# A nanobody against a Pseudomonas CI repressor domain protein

The starting design is a nanobody (VHH) that lies against its target with both its framework and its three CDR loops. The target is a bacteriophage CI repressor helix-turn-helix domain-containing protein from Pseudomonas.

Target sequence: MSTNLLSPVLTRLKLLMGCETDAELSRALAISPQTLSSWKVRDSIPYSICIAIARQHACSLDWLLLGEPVQHRNADKDDWERDMLERLRTLSADDRQAVLLLIQDKQRIQQLEQQLSALAKHLPDTISR

Starting design: EVQLVESGGGLVQAGGSLRLSCAASGSISDDSTKRWYRQAPGKQRELVASINSKGKAGYVDSVKGRFTISRDNAENTLYLQMNSLKPEDTAVYYCWDGEVTSPSLSYWGQGTQVTVSS

Predicted structure:
Amino acid sequence: MSTNLLSPVLTRLKLLMGCETDAELSRALAISPQTLSSWKVRDSIPYSICIAIARQHACSLDWLLLGEPVQHRNADKDDWERDMLERLRTLSADDRQAVLLLIQDKQRIQQLEQQLSALAKHLPDTISR
Amino acid sequence: EVQLVESGGGLVQAGGSLRLSCAASGSISDDSTKRWYRQAPGKQRELVASINSKGKAGYVDSVKGRFTISRDNAENTLYLQMNSLKPEDTAVYYCWDGEVTSPSLSYWGQGTQVTVSS
């Protein structure tokens, strides 16, 4: 049974950063060797660093964290948006307004959930993050 | 100013081979890391292969054993040998050259189309 979630992530980070050793990787990531060692001891994935690296180096976060091939992220933005606009154009004005109200309700629920999470402070995992 | 220019793309049958080249115009540090990326229609750009200044190559799992990245520092040229090509390898291929700790100082090529027919 695999209990080492970090090791594949470190391998992919070394690939991106052109590093062979942990010492080289810690320098490339601008972290102390003790921080890297702590991750290994705890089997802890440095999610915030992985997010930053994925953005800076034009790679998929899913690949970096999971090793998965790239996928459509929430559908292709242009294709999804075009499809949504075409569907809305076929609706009556009253039906479009009903859809707008549903969108507004969902957005308010998301905002209230964010406010609740911020007040709780001890809930580390939000799906939206 | 540095410009990267890819070449060697084209149409090839499944199972075939292509060799991509990326020539740099201008002065590029020998200490830089070089990479190949690809982007298929409707998908995010993805890393394919990377090679560091010491010549250590790395590959994503989907291309291991089929693709080989290499660099010729004397000619300022990066290569990607692609063997056993599959239709899912169809994409625009981009070369990248840069400092991994300062990626804003990196360069991208314009891309070369690779199409693999079944």
């Amino acid at each position: 049974m695999s209990t080492n979630l970090l090791s594949p992530v470190l391998t992919r980070l070394k690939l991106l950063m052109g590093c062979e050793t942990d010492a080289e990787l810690s320098r490339a990531l601008a972290i102390s060797p003790q921080t890297l060692s702590s991750w290994k001891v705890r089997d802890s994935i440095p999610y915030s660093i992985c997010i930053a690296i994925a953005r800076q180096h034009a790679c998929s976060l899913d690949w970096l964290l999971l090793g998965e091939p790239v996928q459509h992220r929430n559908a292709d933005k242009d294709d999804w948006e075009r499809d949504m606009l075409e569907r809305l154009r076929t609706l009556s004005a009253d039906d479009r307004q009903a859809v707008l109200l549903l969108i507004q309700d969902k957005q308010r629920i998301q905002q209230l959930e964010q406010q609740l999470s911020a007040l709780a402070k001890h809930l580390p995992d939000t799906i939206s993050r | 100013e540095v410009q990267l220019v890819e070449s060697g793309g084209g149409l090839v049958q499944a199972g075939g081979s292509l060799r991509l080249s990326c020539a740099a115009s201008g002065s590029i540090s020998d200490d830089s890391t070089k990479r190949w990326y690809r982007q298929a229609p409707g998908k995010q750009r993805e890393l394919v292969a990377s090679i560091n200044s010491k010549g250590k190559a790395g590959y994503v799992d989907s291309v291991k054993g089929r693709f080989t990245i290499s660099r010729d520092n004397a000619e300022n040229t990066l290569y990607l040998q692609m063997n056993s090509l599959k239709p899912e390898d169809t994409a625009v291929y981009y070369c990248w050259d840069g400092e991994v700790t300062s990626p804003s100082l990196s360069y991208w090529g314009q891309g070369t189309q690779v199409t693999v027919s079944s």

Residues are numbered sequentially along each chain, not by an antibody scheme. All structures and binding effects here come from computation, and none was measured.

In CDR1, binder Arg35 hydrogen-bonds to target His57 and the backbone of target Leu16. From CDR2, Asn52 bonds to the backbone of target Gly18, and Lys54 forms a salt bridge with target Glu24. CDR3 rests on target Met17, Ala28, Gln56 and His57. In the framework, Tyr37 bonds to the target's His57 backbone, while Leu47 covers target Leu15, Leu16 and Trp63.

Every swap is in the binder. Each mutant is built on and compared with the reference, the best design so far.

## The CDR2 and CDR3 loops

What does Gly58Phe do in CDR2?

Result: The mutant is predicted to bind more weakly. Gly58 only grazes target Leu15, and with phenylalanine there the complex cannot be modelled reliably. There may be too little room for a ring.

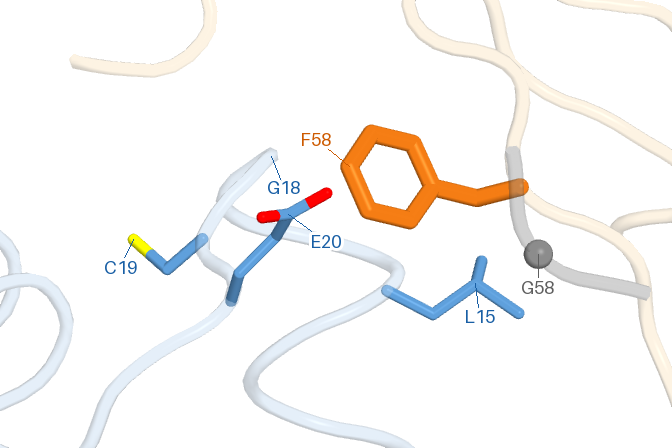
Gly58Phe near target Leu15, Gly18, Cys19 and Glu20, with the old side chain gray, the new one orange and target residues blue. Throughout, dashed lines are the polar contacts of just the one model drawn; the text counts only contacts that most of the models share.

How does Ala57Gly fare, one position earlier?

Result: The predicted effect is positive and large, making this the reference. Neither residue keeps a contact with the target, but binder Ser50 now packs against target Leu15, and Asn52 gains a hydrogen bond to target Glu20. Glycine's flexibility may let CDR2 settle more closely.

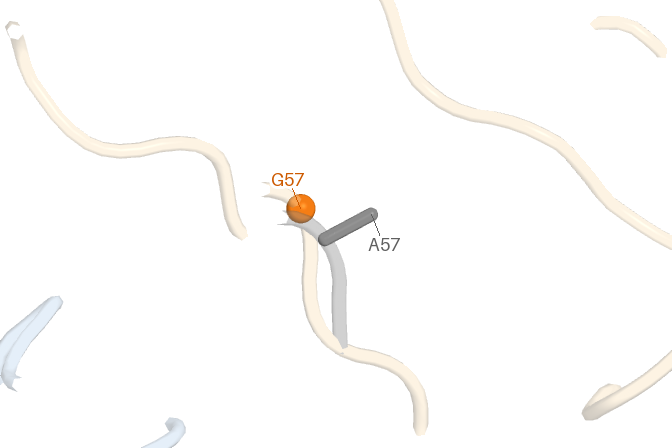
Ala57Gly, with no target residue near enough to draw.

What happens with Val100Ser + Pro103Leu in CDR3?

Result: The pair is predicted to bind more weakly and is dropped. Val100 lies against target Met17 and bonds through its backbone to target His57, whereas serine merely brushes Met17. Leu103 keeps proline's contact with target Gln56 but not with His57. Binder Lys43 picks up target Gln71, but Thr101 leaves target Ala28 and Gly42 loses its bond to target His72. Lost nonpolar packing is a plausible cause, though the swaps cannot be separated.

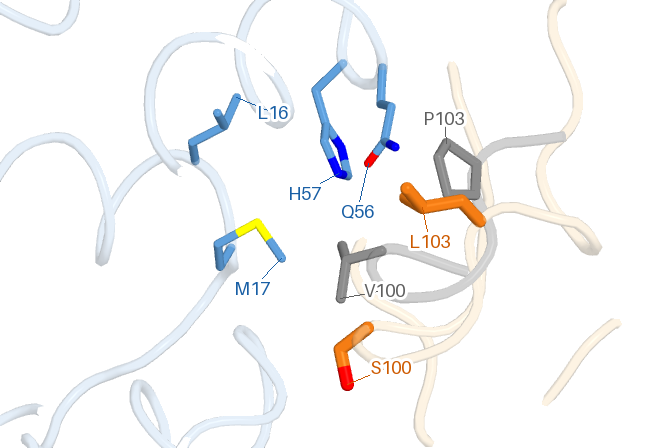
Val100Ser + Pro103Leu beside target Leu16, Met17, Gln56 and His57.

What follows from Lys54Arg in CDR2?

Result: This mutant is predicted to bind more tightly and becomes the reference. Lysine pairs with target Glu24 alone, while arginine forms salt bridges with both Glu20 and Glu24. Its broad, charged guanidinium group seems well suited to spanning two carboxylates.

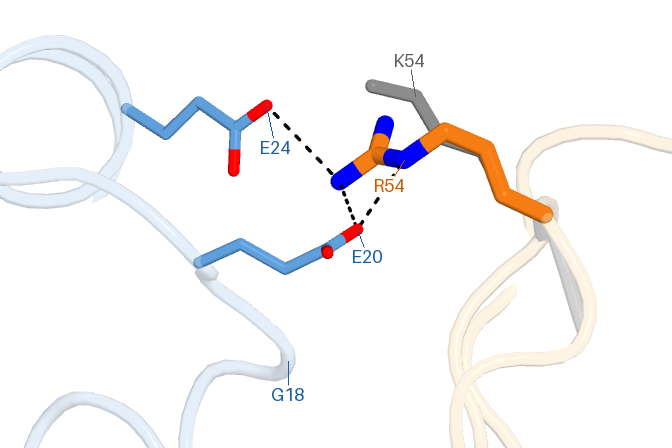
Lys54Arg with target Gly18, Glu20 and Glu24, the old binder overlaid on the new pose.

## CDR1 and the flanks of the interface

How does Thr33Ser + Ser104Tyr, in CDR1 and CDR3, compare?

Result: The predicted effect is strongly negative, so the reference stays. Thr33 lightly touches target Met17 and Gly18, and Ser104 has no lasting contact. The mutant has no dependable pose to show whether the lost methyl group or the added ring matters more.

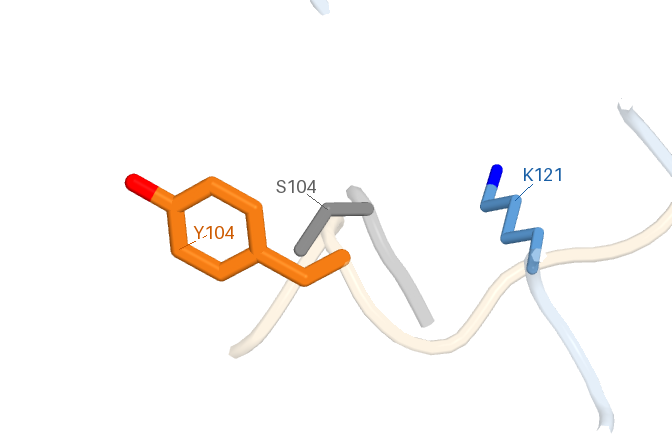
Ser104Tyr near target Lys121, overlaid on the reference pose.

What about Gly58Asp + Ser106Asn, in CDR2 and CDR3?

Result: This pair is predicted to bind much more weakly and is set aside. Gly58 skims target Leu15, Ser106 makes no steady contact, and the mutant cannot be placed with confidence. Crowding at position 58 would fit the phenylalanine result, but Ser106Asn may contribute.

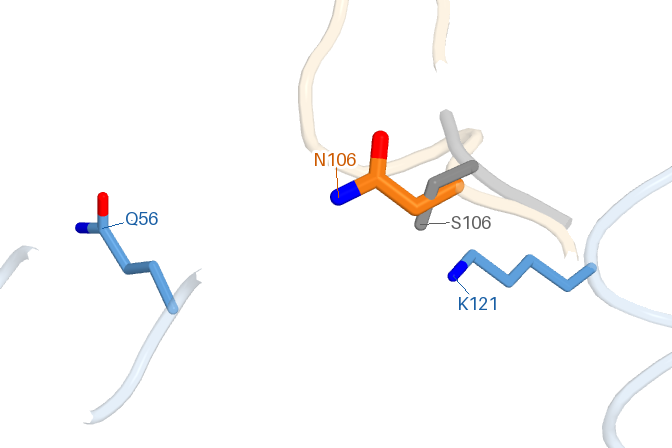
Ser106Asn near target Gln56 and Lys121, overlaid on the reference pose.

What does Ser104Ala do in CDR3?

Result: Predicted binding is about the same, and serine stays. Neither side chain holds on to the target, so the hydroxyl appears dispensable.

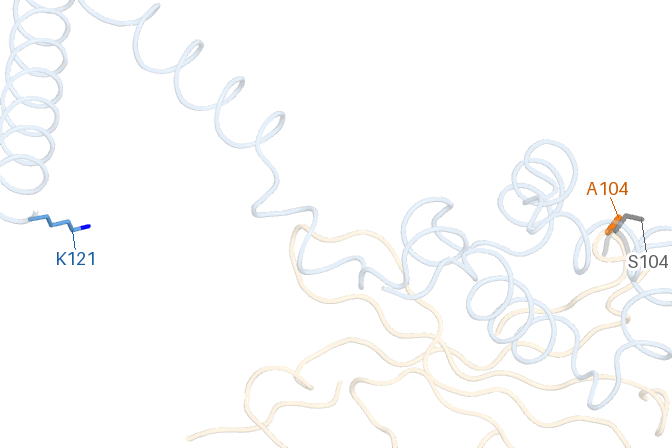
Ser104Ala near target Lys121.

How does Arg35Met play out in CDR1?

Result: The mutant is predicted to bind far more weakly and is not kept. Arginine both packs against and hydrogen-bonds to target Leu16 and His57, and with methionine no reliable pose emerges. Methionine has a long side chain but no hydrogen-bond donor on it, which suggests that these bonds anchor the interface.

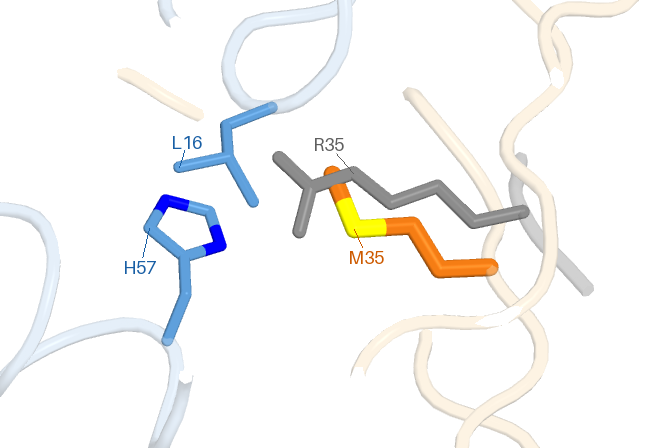
Arg35Met beside target Leu16 and His57.

## CDR2 at the target's Gly18 loop, and the edge of CDR3

What is the effect of Gly58Leu in CDR2?

Result: The predicted effect is negative and large, so glycine remains. Leucine packs against target Leu15 and Gly18, more contact than glycine makes. However, binder Ser50 loses its packing with target Leu15, and Tyr37 with target Ala58. A side chain here may prop the surfaces apart, consistent with the phenylalanine and aspartate mutants.

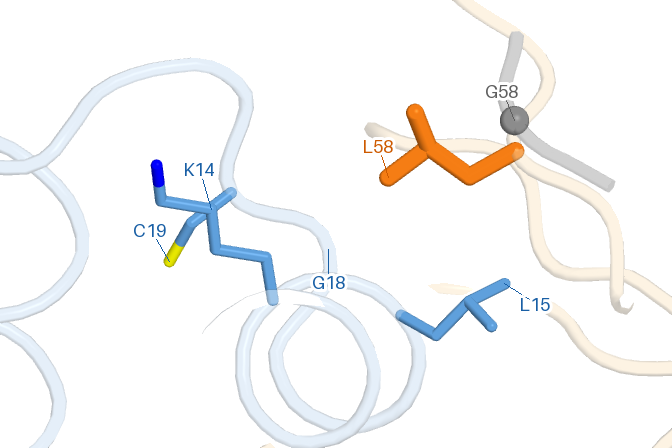
Gly58Leu among target Lys14, Leu15, Gly18 and Cys19.

What comes of Asn52Gly in the same loop?

Result: It is predicted to bind more weakly, and the reference holds. Asparagine rests on target Gly18 and hydrogen-bonds to that residue's backbone and to target Glu20. Glycine retains only a faint touch on Gly18, so the missing amide probably explains the loss.

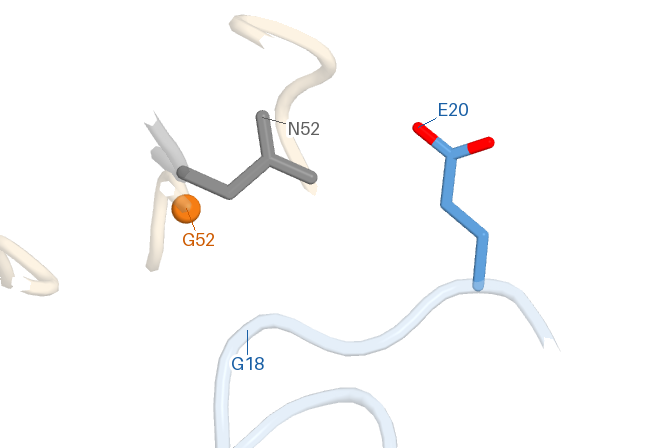
Asn52Gly beside target Gly18 and Glu20.

How does Leu105Asp fare in CDR3?

Result: Predicted binding is essentially unchanged, and leucine stays. Neither residue engages the target steadily, which may be why even a switch from nonpolar to charged is tolerated.

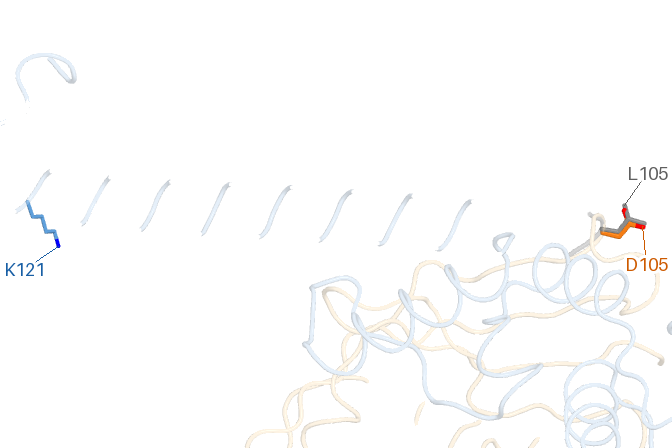
Leu105Asp near target Lys121.

What happens with Asn52Tyr in CDR2?

Result: The mutant is predicted to bind much more weakly and is discarded. In place of asparagine's bonds to target Gly18 and Glu20, tyrosine yields no trustworthy pose. Its hydroxyl, at the far end of a rigid ring, is probably misplaced for the same job.

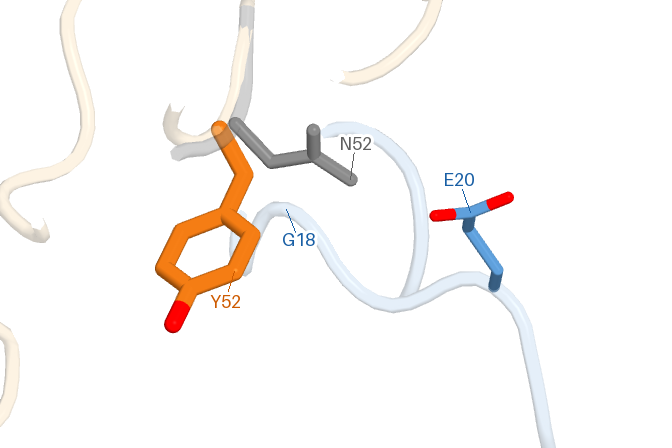
Asn52Tyr with target Gly18 and Glu20, overlaid on the reference pose.

## The three loops along the target surface

What does Thr33Val do in CDR1?

Result: The predicted effect is positive, and this becomes the reference. Threonine only brushes target Met17 and Gly18, while valine packs against Gly18. Exchanging a hydroxyl for a methyl keeps the branched shape and likely makes a better nonpolar fit. Binder Pro103 loses its contact with target His57.

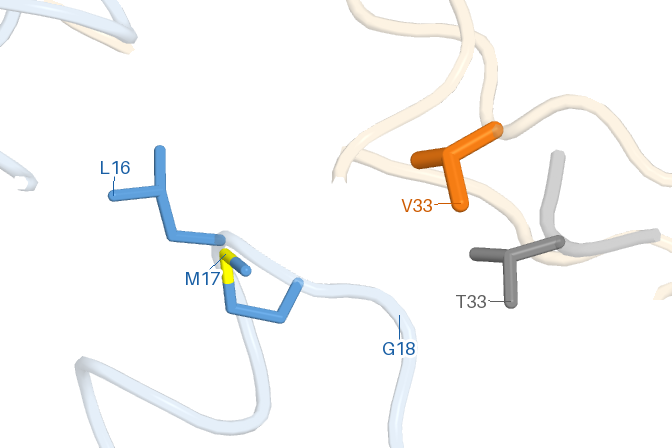
Thr33Val beside target Leu16, Met17 and Gly18.

How does Tyr59Asn + Pro103Leu, in CDR2 and CDR3, compare?

Result: The pair is predicted to bind more tightly, and both swaps enter the reference. Position 59 still grazes target Leu15, and position 103 still lies on target Gln56. Binder Gln44 gains packing with target Ser60, while Leu47 loses target Leu15. These contacts do not explain the gain, and neither swap can be credited alone.

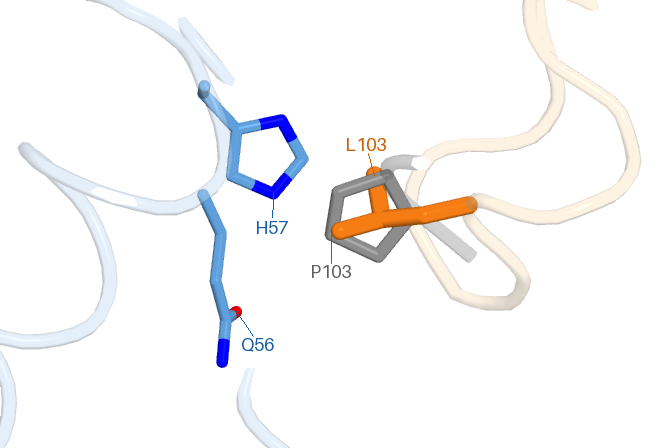
Pro103Leu beside target Gln56 and His57.

What follows from Asn52Arg in CDR2?

Result: The predicted effect is strongly negative, so asparagine stays. Arginine still touches target Gly18, but both hydrogen bonds vanish and the pose shifts. Binder Val33 leaves target Gly18, Gln44 leaves target Ser60, and Arg54 loses its bridge to target Glu20. New contacts from binder Gly42, Leu47 and Lys56 do not compensate. Despite the nearby acids, arginine seems too long for this spot.

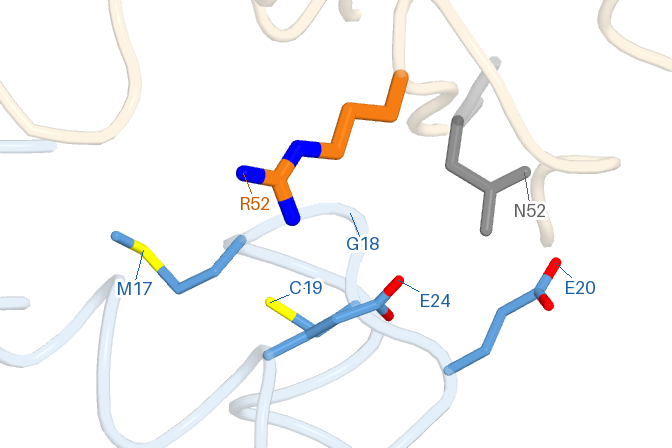
Asn52Arg among target Met17, Gly18, Cys19, Glu20 and Glu24.

What is the effect of Asn52Thr?

Result: This mutant is predicted to bind far more weakly and is not adopted. Threonine packs against target Gly18 but makes neither hydrogen bond, although binder Leu47 regains target Leu15 and Val100 packs against target His57. Being small and polar is apparently not enough: all four replacements point to the particular reach and geometry of asparagine's amide.

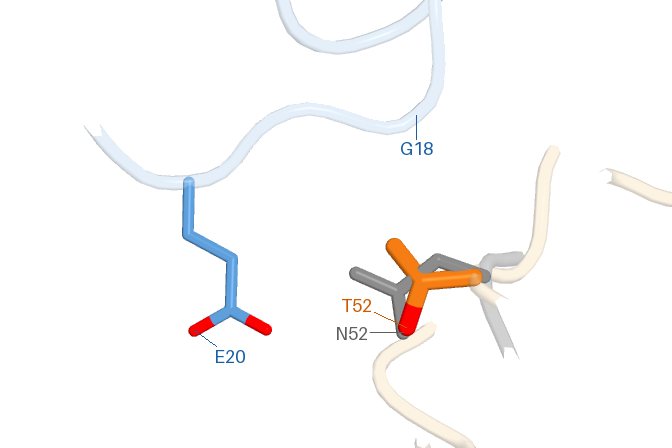
Asn52Thr beside target Gly18 and Glu20.

## The whole interface

The best design carries Thr33Val + Lys54Arg + Ala57Gly + Tyr59Asn + Pro103Leu. It is predicted to bind much more tightly than the start, with a confidently modelled interface.

Final design: EVQLVESGGGLVQAGGSLRLSCAASGSISDDSVKRWYRQAPGKQRELVASINSRGKGGNVDSVKGRFTISRDNAENTLYLQMNSLKPEDTAVYYCWDGEVTSLSLSYWGQGTQVTVSS

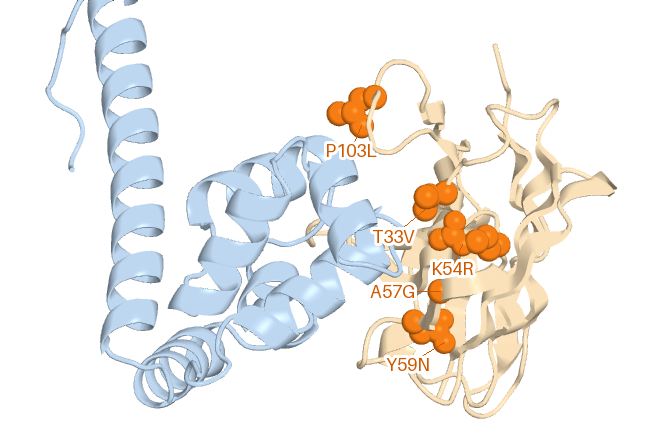
The final complex, with the target pale blue, the binder pale orange and side chains that differ from the start as orange spheres.

The predictions favor precise polar anchors: binder Arg35 against target Leu16 and His57, Asn52 bonded to target Gly18 and Glu20, and Arg54 spanning target Glu20 and Glu24. They also favor a compact nonpolar valine at binder position 33 and glycines at 57 and 58, probably for flexibility and clearance.

Binder Tyr37, Leu47, Val60 and Trp108 supply framework packing around target Leu16, Ala58 and Trp63, though none was varied. Binder Val100 covers target Met17, and Asn59 with Leu103 is supported only as a pair. Binder positions 104 and 105 tolerate alanine and aspartate respectively, without gain. The predictions argue against adding a side chain at binder position 58, replacing Asn52, or giving up the hydrogen bonds of Arg35.